Designing a minibinder for a DUF488 domain-containing protein from Alphaproteobacteria

Target sequence: MTAPILTIGYEGCTIDGVVAALRDAGTELLIDVRAVPQSRKPGFSKRQLAAGLDEAGIRYVHLVGLGTPKPGRDAARAGKTDRMEAIFREHMTSDRAQADLAQARGLARTARVCLLCFERDPAQCHRRLVAEMVQAETGQDILHLHA

Starting binder: QRLSFEEFDDIYDRILQLFEAGPGGDEEILELLRRLARNPEDFQDFMDSYTPPDAEAQRRLEAFHRRVEREAQ

Folding the sequences together gives this model.
């Protein structure tokens, strides 16, 4: 079965809204691609997010190797998307990033997965690059959800 | 009194750098973990978030965790 790769950002969203969007899209597994899976927004720290997803019947995994390193996160915070992407692409050459990418590709072949990070606009988030890297191997379409 | 996310992120990144540099840096890692432990939720967030890259880093992290817990008694 060839499901699309889903992505979602939670900027400006509530946990309930995000969970509803994931359920409506038929998400089976959320892949958290944040380098630091914590947030002061209620429901989005790793433990809280995993618990809320579990209650909705959605599995959770965190693949830290698919997160943006600190200099890239600083660049994104400053609105320097091109710099963030360059840093992220270099990070993706590392062994740990490649191992986690291989895991994401395998998971996407067997489940309807959604990649999660913060930014509302996927064009400003590394999750778009991760989705494209998975697509390059699996051939799946990409669908960017919005809560 | 929770750390701001930016403060947390800075501490997280520094601990990551120290672990990736290999052995050494124990006193600085321990000091940073003590700063996190001033609020149990910040300490738990770190322990939930950080995934050591190999078994040696995992063992080091567990040893630091036990030391910080003993100090908090």
């Amino acid at each position: 079965m060839t499901a699309p790769i889903l992505t979602i950002g939670y900027e400006g969203c509530t946990i309930d809204g995000v969970v509803a969007a994931l359920r409506d899209a038929g998400t089976e597994l959320l892949i958290d691609v944040r380098a630091v899976p914590q947030s002061r927004k209620p429901g989005f720290s790793k433990r809280q997010l995993a618990a809320g997803l579990d209650e909705a019947g959605i599995r959770y995994v965190h693949l830290v190797g698919l997160g943006t390193p600190k200099p890239g996160r600083d660049a994104a915070r400053a609105g320097k998307t091109d710099r963030m992407e360059a840093i992220f692409r270099e990070h993706m050459t590392s062994d740990r990033a490649q191992a986690d990418l291989a895991q994401a590709r395998g998971l996407a072949r067997t489940a309807r997965v959604c990649l999660l990070c913060f930014e509302r606009d996927p064009a400003q988030c590394h999750r778009r690059l991760v989705a494209e890297m998975v697509q390059a191997e699996t051939g799946q379409d990409i669908l960017h959800l919005h809560a | 009194q929770r750390l701001s996310f930016e403060e947390f992120d800075d501490i997280y990144d520094r601990i990551l750098q120290l672990f990736e540099a290999g052995p050494g840096g124990d006193e600085e890692i321990l000091e940073l973990l003590r700063r996190l432990a001033r609020n149990p939720e910040d300490f738990q967030d770190f322990m939930d978030s950080y995934t050591p890259p190999d078994a040696e880093a995992q063992r080091r992290l567990e040893a630091f965790h036990r030391r910080v817990e003993r100090e908090a008694q």

All structures and binding outcomes here are computational predictions, and none has been measured.

The first candidate makes the replacements S4P and D45S in the starting binder, our initial incumbent. Binder S4 grazes target R40, while binder D45 forms a salt bridge with R40 and hydrogen-bonds to target Q38. Would this candidate outcompete the incumbent?

Result: No, it is predicted to lose. The serine still bonds to Q38 but cannot pair charges with R40, a possible cost. The proline remains peripheral.

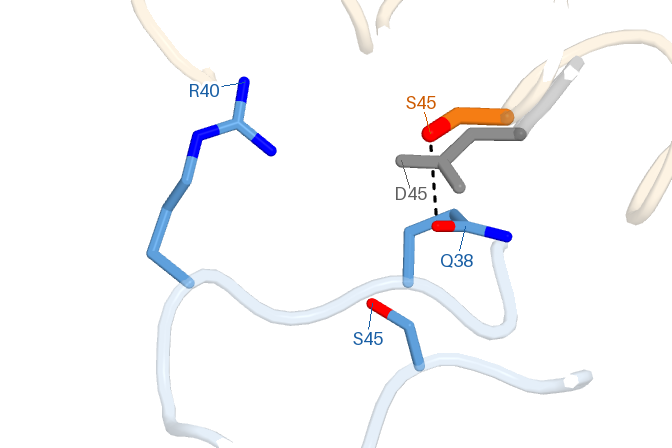
D45S beside target Q38, R40 and S45, with the old side chain gray, the new one orange and target residues blue. In every panel, a dashed line is a polar contact in that particular model; only those that persist from model to model count as bonds in the text.

Next come F5L, D42L and T51S. Binder F5 rests against target V36 and Q38, D42 pairs with target R40, and T51 makes a backbone hydrogen bond with target R96. Tighter or looser binding?

Result: Much looser, by prediction. No reliable pose emerges, so contacts cannot explain the loss, though giving up a ring and a charge together may contribute.

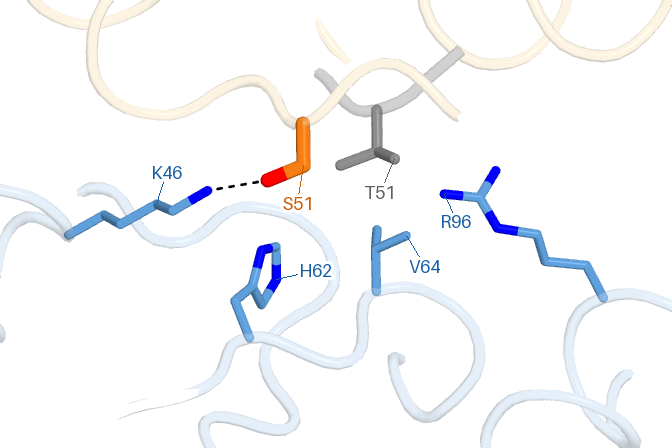
T51S with target K46, H62, V64 and R96.

Consider S49F and T51W. Binder S49, in helix 3, sits against target P37 and hydrogen-bonds to Q38, while T51 bonds to target R96. Is binding preserved, improved or reduced?

Result: Sharply reduced in the model. The phenylalanine touches target V36, P37, Q38 and K46, but the tryptophan only brushes R96, and binder D45 loses its salt bridge. The added bulk may disturb how the helix sits.

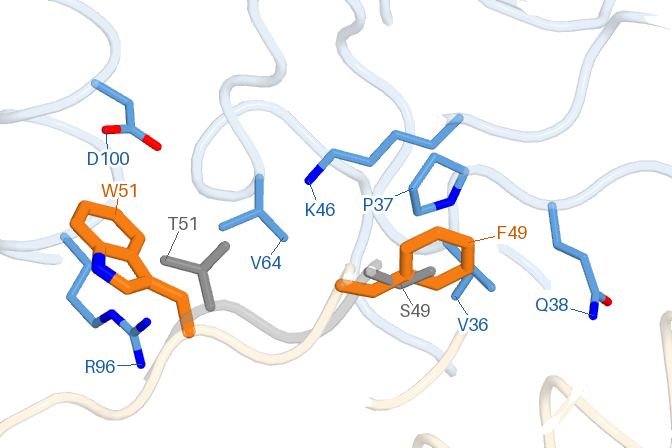
S49F and T51W with target V36, P37, Q38, K46, V64, R96 and D100.

Now take D9P and Y12K in helix 1. Binder D9 touches target K70 and forms salt bridges with R73 and R77, while Y12 lies against target V36. Can we say this candidate outperforms the incumbent?

Result: No, it is predicted to underperform badly, with no dependable pose. Proline may disrupt the helix, and lysine brings positive charge toward an already basic surface.

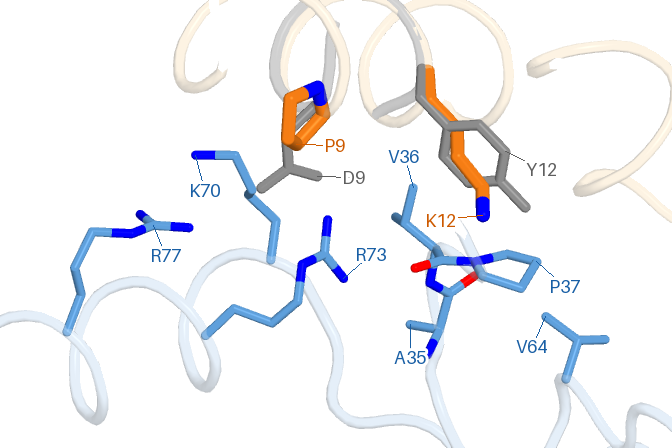
D9P and Y12K, laid onto the incumbent's pose, with target A35, V36, P37, V64, K70, R73 and R77.

Binder R2 lies near the like charge of target R40, D13 touches target K70, and Q44 skims target R47. Would R2L, D13H and Q44R together beat the incumbent?

Result: No, weaker binding is expected. The leucine settles against R40 and the histidine keeps the K70 contact, but the new arginine meets R47. Exchanging one repulsion for another while removing an acid may explain it.

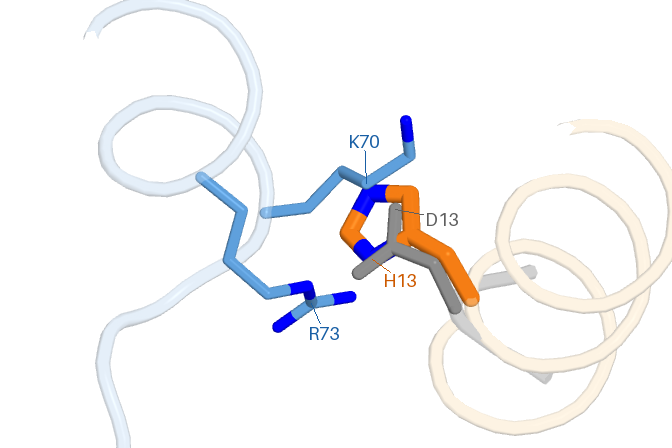
D13H with target K70 and R73.

Try D45N, S49D and T51N. Binder D45 engages target Q38 and R40, S49 meets P37 and Q38, and T51 bonds to R96. Does the grip tighten or loosen?

Result: It is predicted to loosen greatly. Without a trustworthy pose, we can only suspect the move of an acid from beside R40 to beside nonpolar P37.

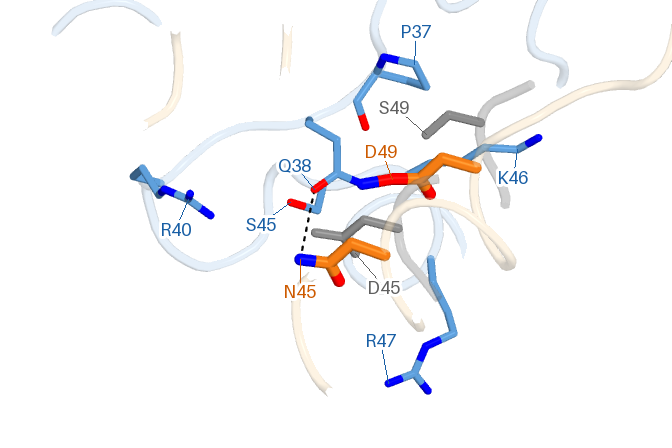
S49D and D45N with target P37, Q38, R40, S45, K46 and R47.

Suppose S49D comes with T51D instead, again replacing the binder's contacts with target P37, Q38 and R96. Is binding maintained, strengthened or weakened?

Result: Greatly weakened, the prediction says. Binder D51 gains a salt bridge with target K46, but D49 leaves P37 and Q38 for K46, and binder D48 loses its backbone bond there. Apparently an acid's placement matters even on a basic target.

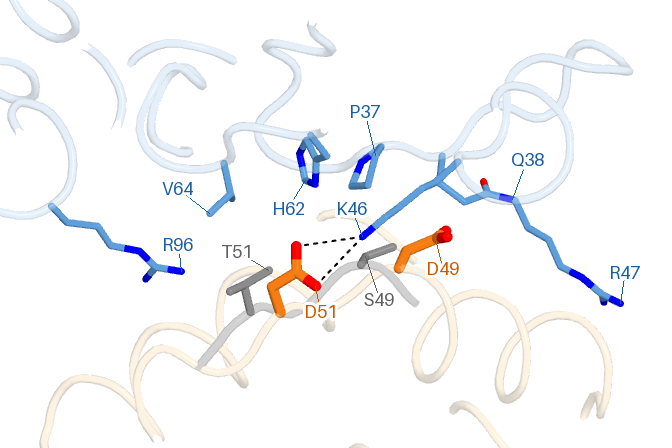
S49D and T51D with target P37, Q38, K46, R47, H62, V64 and R96.

Turn to E6F and Y12H. Binder E6 has no lasting target contact, and Y12 rests on target V36. Is it fair to say this candidate binds better?

Result: Yes, it is predicted to, and it becomes the incumbent with both replacements. F6 lies against target R77, while H12 keeps the V36 contact. Aromatic rings pair well with arginine, a plausible source of the gain, although neither replacement is tested alone.

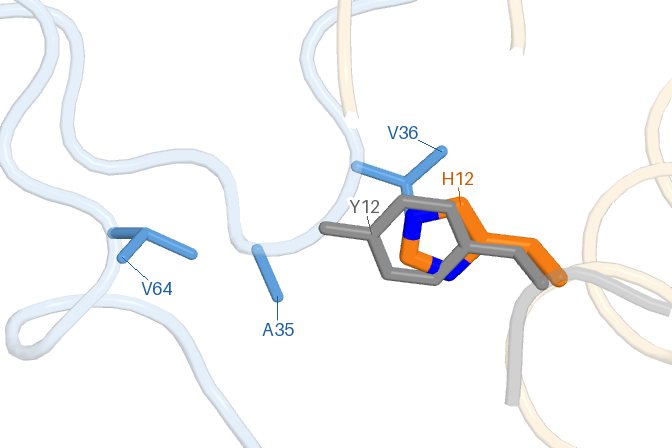
Y12H with target A35, V36 and V64.

In this incumbent, binder D9 touches target K70 and pairs with R73, and H12 meets target V36. Would D9Q with H12F win the competition?

Result: No, it is expected to lose heavily. F12 retains V36, but Q9 offers R73 a hydrogen bond in place of a salt bridge. The missing charge is a likely cause.

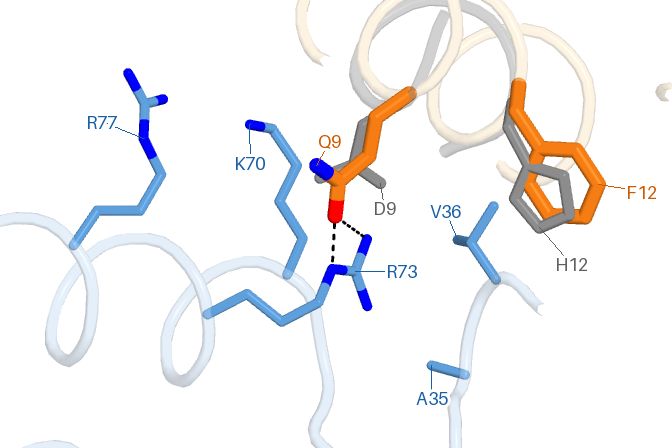
D9Q and H12F with target A35, V36, K70, R73 and R77.

Now consider L16M, S49A and E69M. Binder S49 touches target P37, while L16 and E69 make no consistent target contact. Tighter or looser?

Result: Tighter, as computed, and all three carry forward into the new incumbent. A49 stays against P37, and neither methionine steadily touches the target. Binder D9 gains a salt bridge with target K70, while D42 loses its bridge to target R40. Small, helix-favoring alanine may suit this spot, but the credit cannot be divided.

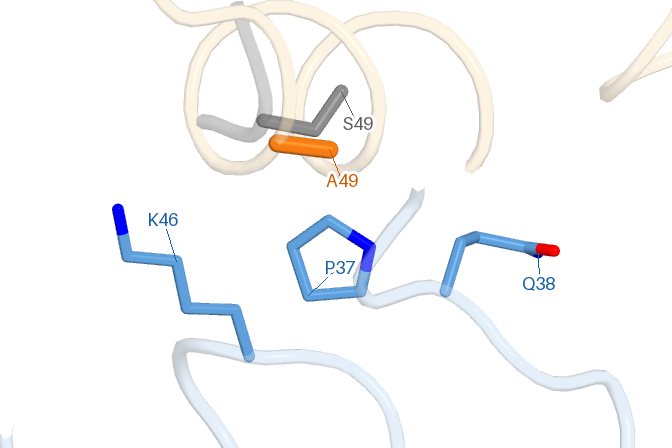
S49A with target P37, Q38 and K46.

Binder F5 now leans on target Q38, and D9 pairs with target K70, R73 and R77. Do F5Y and D9E preserve, improve or reduce binding?

Result: Predicted binding is preserved, and the incumbent stays. Y5 keeps Q38, and E9 bridges to R73 and R77, though not K70. Retaining the ring and the charge seems sufficient.

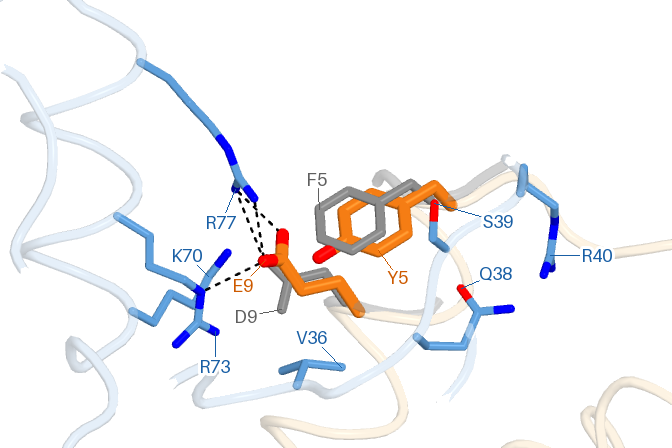
D9E and F5Y with target V36, Q38, S39, R40, K70, R73 and R77.

Next are R2S and D48E. Binder R2 lies against target R40 despite their like charges, while D48 has a salt bridge with target R47 and a backbone bond with K46. Does this candidate surpass the incumbent?

Result: No, it falls far short in the prediction. E48 keeps the salt bridge, but the K46 bond disappears, and S2 hardly reaches R40. Either loss could matter, so conserving charge is no guarantee.

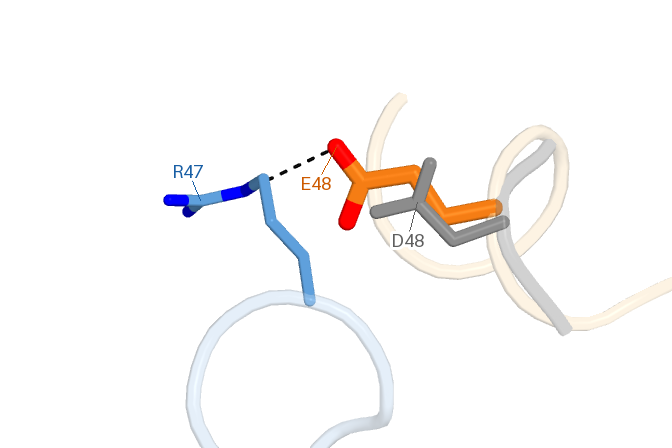
D48E with target R47.

Binder A49 sits on target P37, and P52 makes a backbone hydrogen bond with target R96. Could A49I with P52L displace the incumbent?

Result: No, a large loss is predicted. The isoleucine reaches P37 and target K46, but the leucine has no stable contact, and binder L3 loses its backbone bond with target R40. Crowding at 49 or a more flexible loop could be responsible.

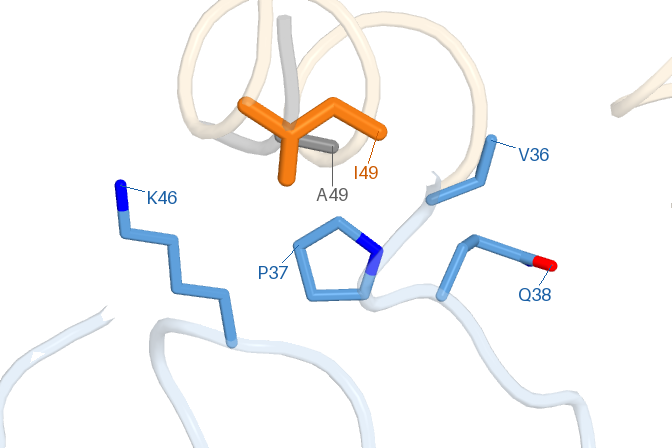
A49I with target V36, P37, Q38 and K46.

With F5N and A49E, polar side chains replace the binder's contacts with target Q38 and P37, respectively. A firmer hold or a weaker one?

Result: Far weaker, by prediction. No convincing pose forms, leaving only the inference that one or both sites resist such polar substitutes.

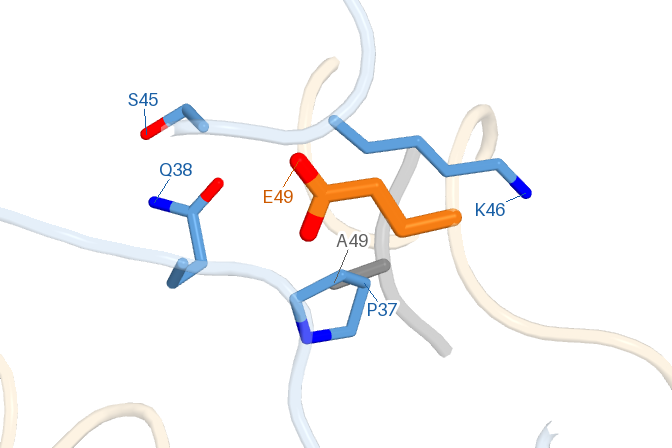
A49E with target P37, Q38, S45 and K46.

Take F5M, F6I and A49L, at binder positions touching target Q38, R77 and P37, respectively. Does binding hold, rise or fall?

Result: It is computed to fall steeply. All three keep their partners, with M5 adding target S39 and R40 and L49 adding Q38. However, binder H12 leaves target V36, and D9 loses its bridge to K70. Shape probably matters more than hydrophobicity alone.

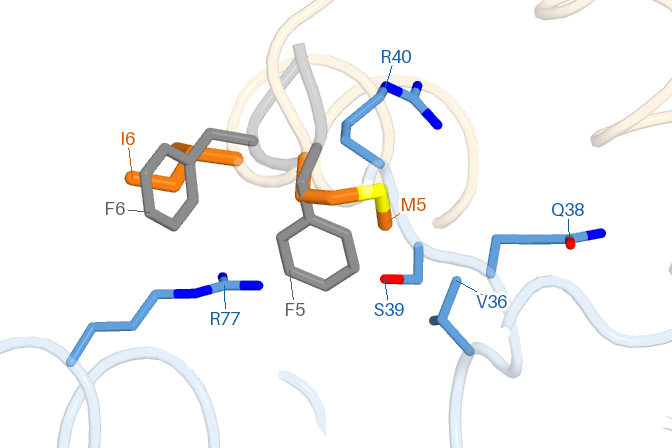
F5M and F6I with target V36, Q38, S39, R40 and R77.

Binder F8 covers target V36 and Q38, while Q44 only grazes target R47. Would it be accurate to call F8I with Q44E an improvement?

Result: No, predicted binding is on par, so the incumbent remains. I8 keeps only Q38, and E44 stays marginal. New bonds from binder H12 and D42 to target Q38 may offset the lost packing.

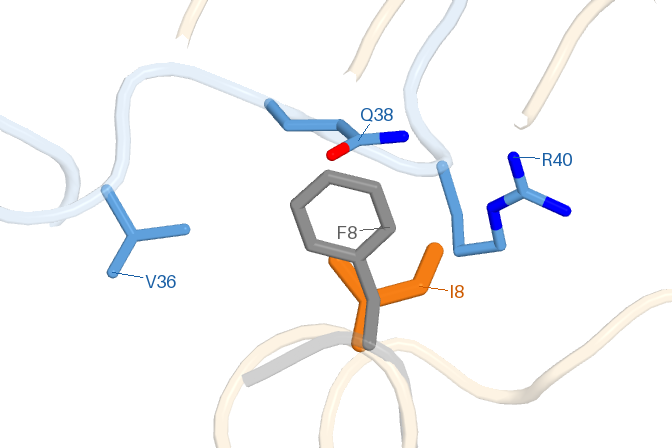
F8I with target V36, Q38 and R40.

Consider D9Q and A49N. Binder D9 pairs with target K70, R73 and R77, and A49 rests on target P37. Would this candidate outcompete the incumbent?

Result: No, it is predicted to lose by a wide margin. The pose shifts, with N49 hydrogen-bonding to target Q38 and the backbone of K46 and R47, while Q9 barely reaches the arginines. The new bonds apparently cannot replace the lost charge and fit.

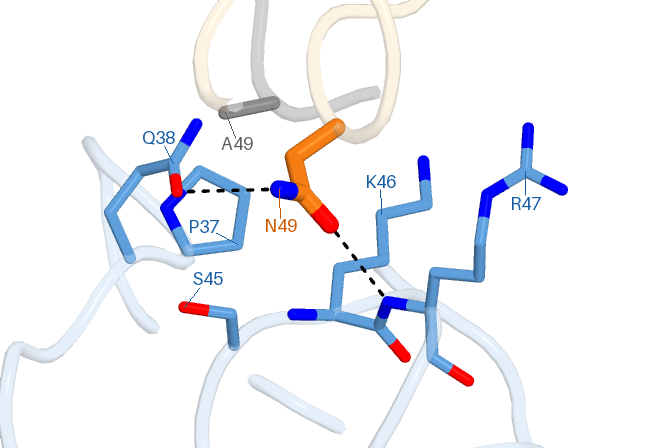
A49N with target P37, Q38, S45, K46 and R47.

The best design carries E6F, Y12H, L16M, S49A and E69M. It has a confidently modelled interface and is predicted to bind far better than the starting binder.

Final binder: QRLSFFEFDDIHDRIMQLFEAGPGGDEEILELLRRLARNPEDFQDFMDAYTPPDAEAQRRLEAFHRRVMREAQ

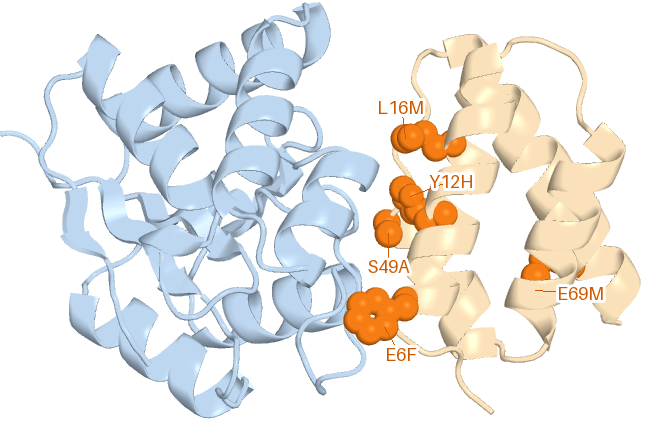
The final complex, with the target pale blue, the binder pale orange and side chains that differ from the start as orange spheres.

What does this target want? The predictions favor acids placed against its basic residues: aspartate or glutamate at binder position 9 for target R73 and R77, D10 for K70, and D48 for R47. Around the target's V36 to Q38 loop, they favor an aromatic ring at binder position 5, histidine at 12, phenylalanine or isoleucine at 8, D45 and a small alanine at 49. Binder F6 adds a ring against target R77, while L3 and P52 supply backbone bonds to target R40 and R96.

The predictions discourage anything larger than serine at binder position 49, removing the charge at 9, or losing the ring at 5. Every such candidate fares much worse in the model, though each also carries other replacements, so these are inferences from recurring patterns.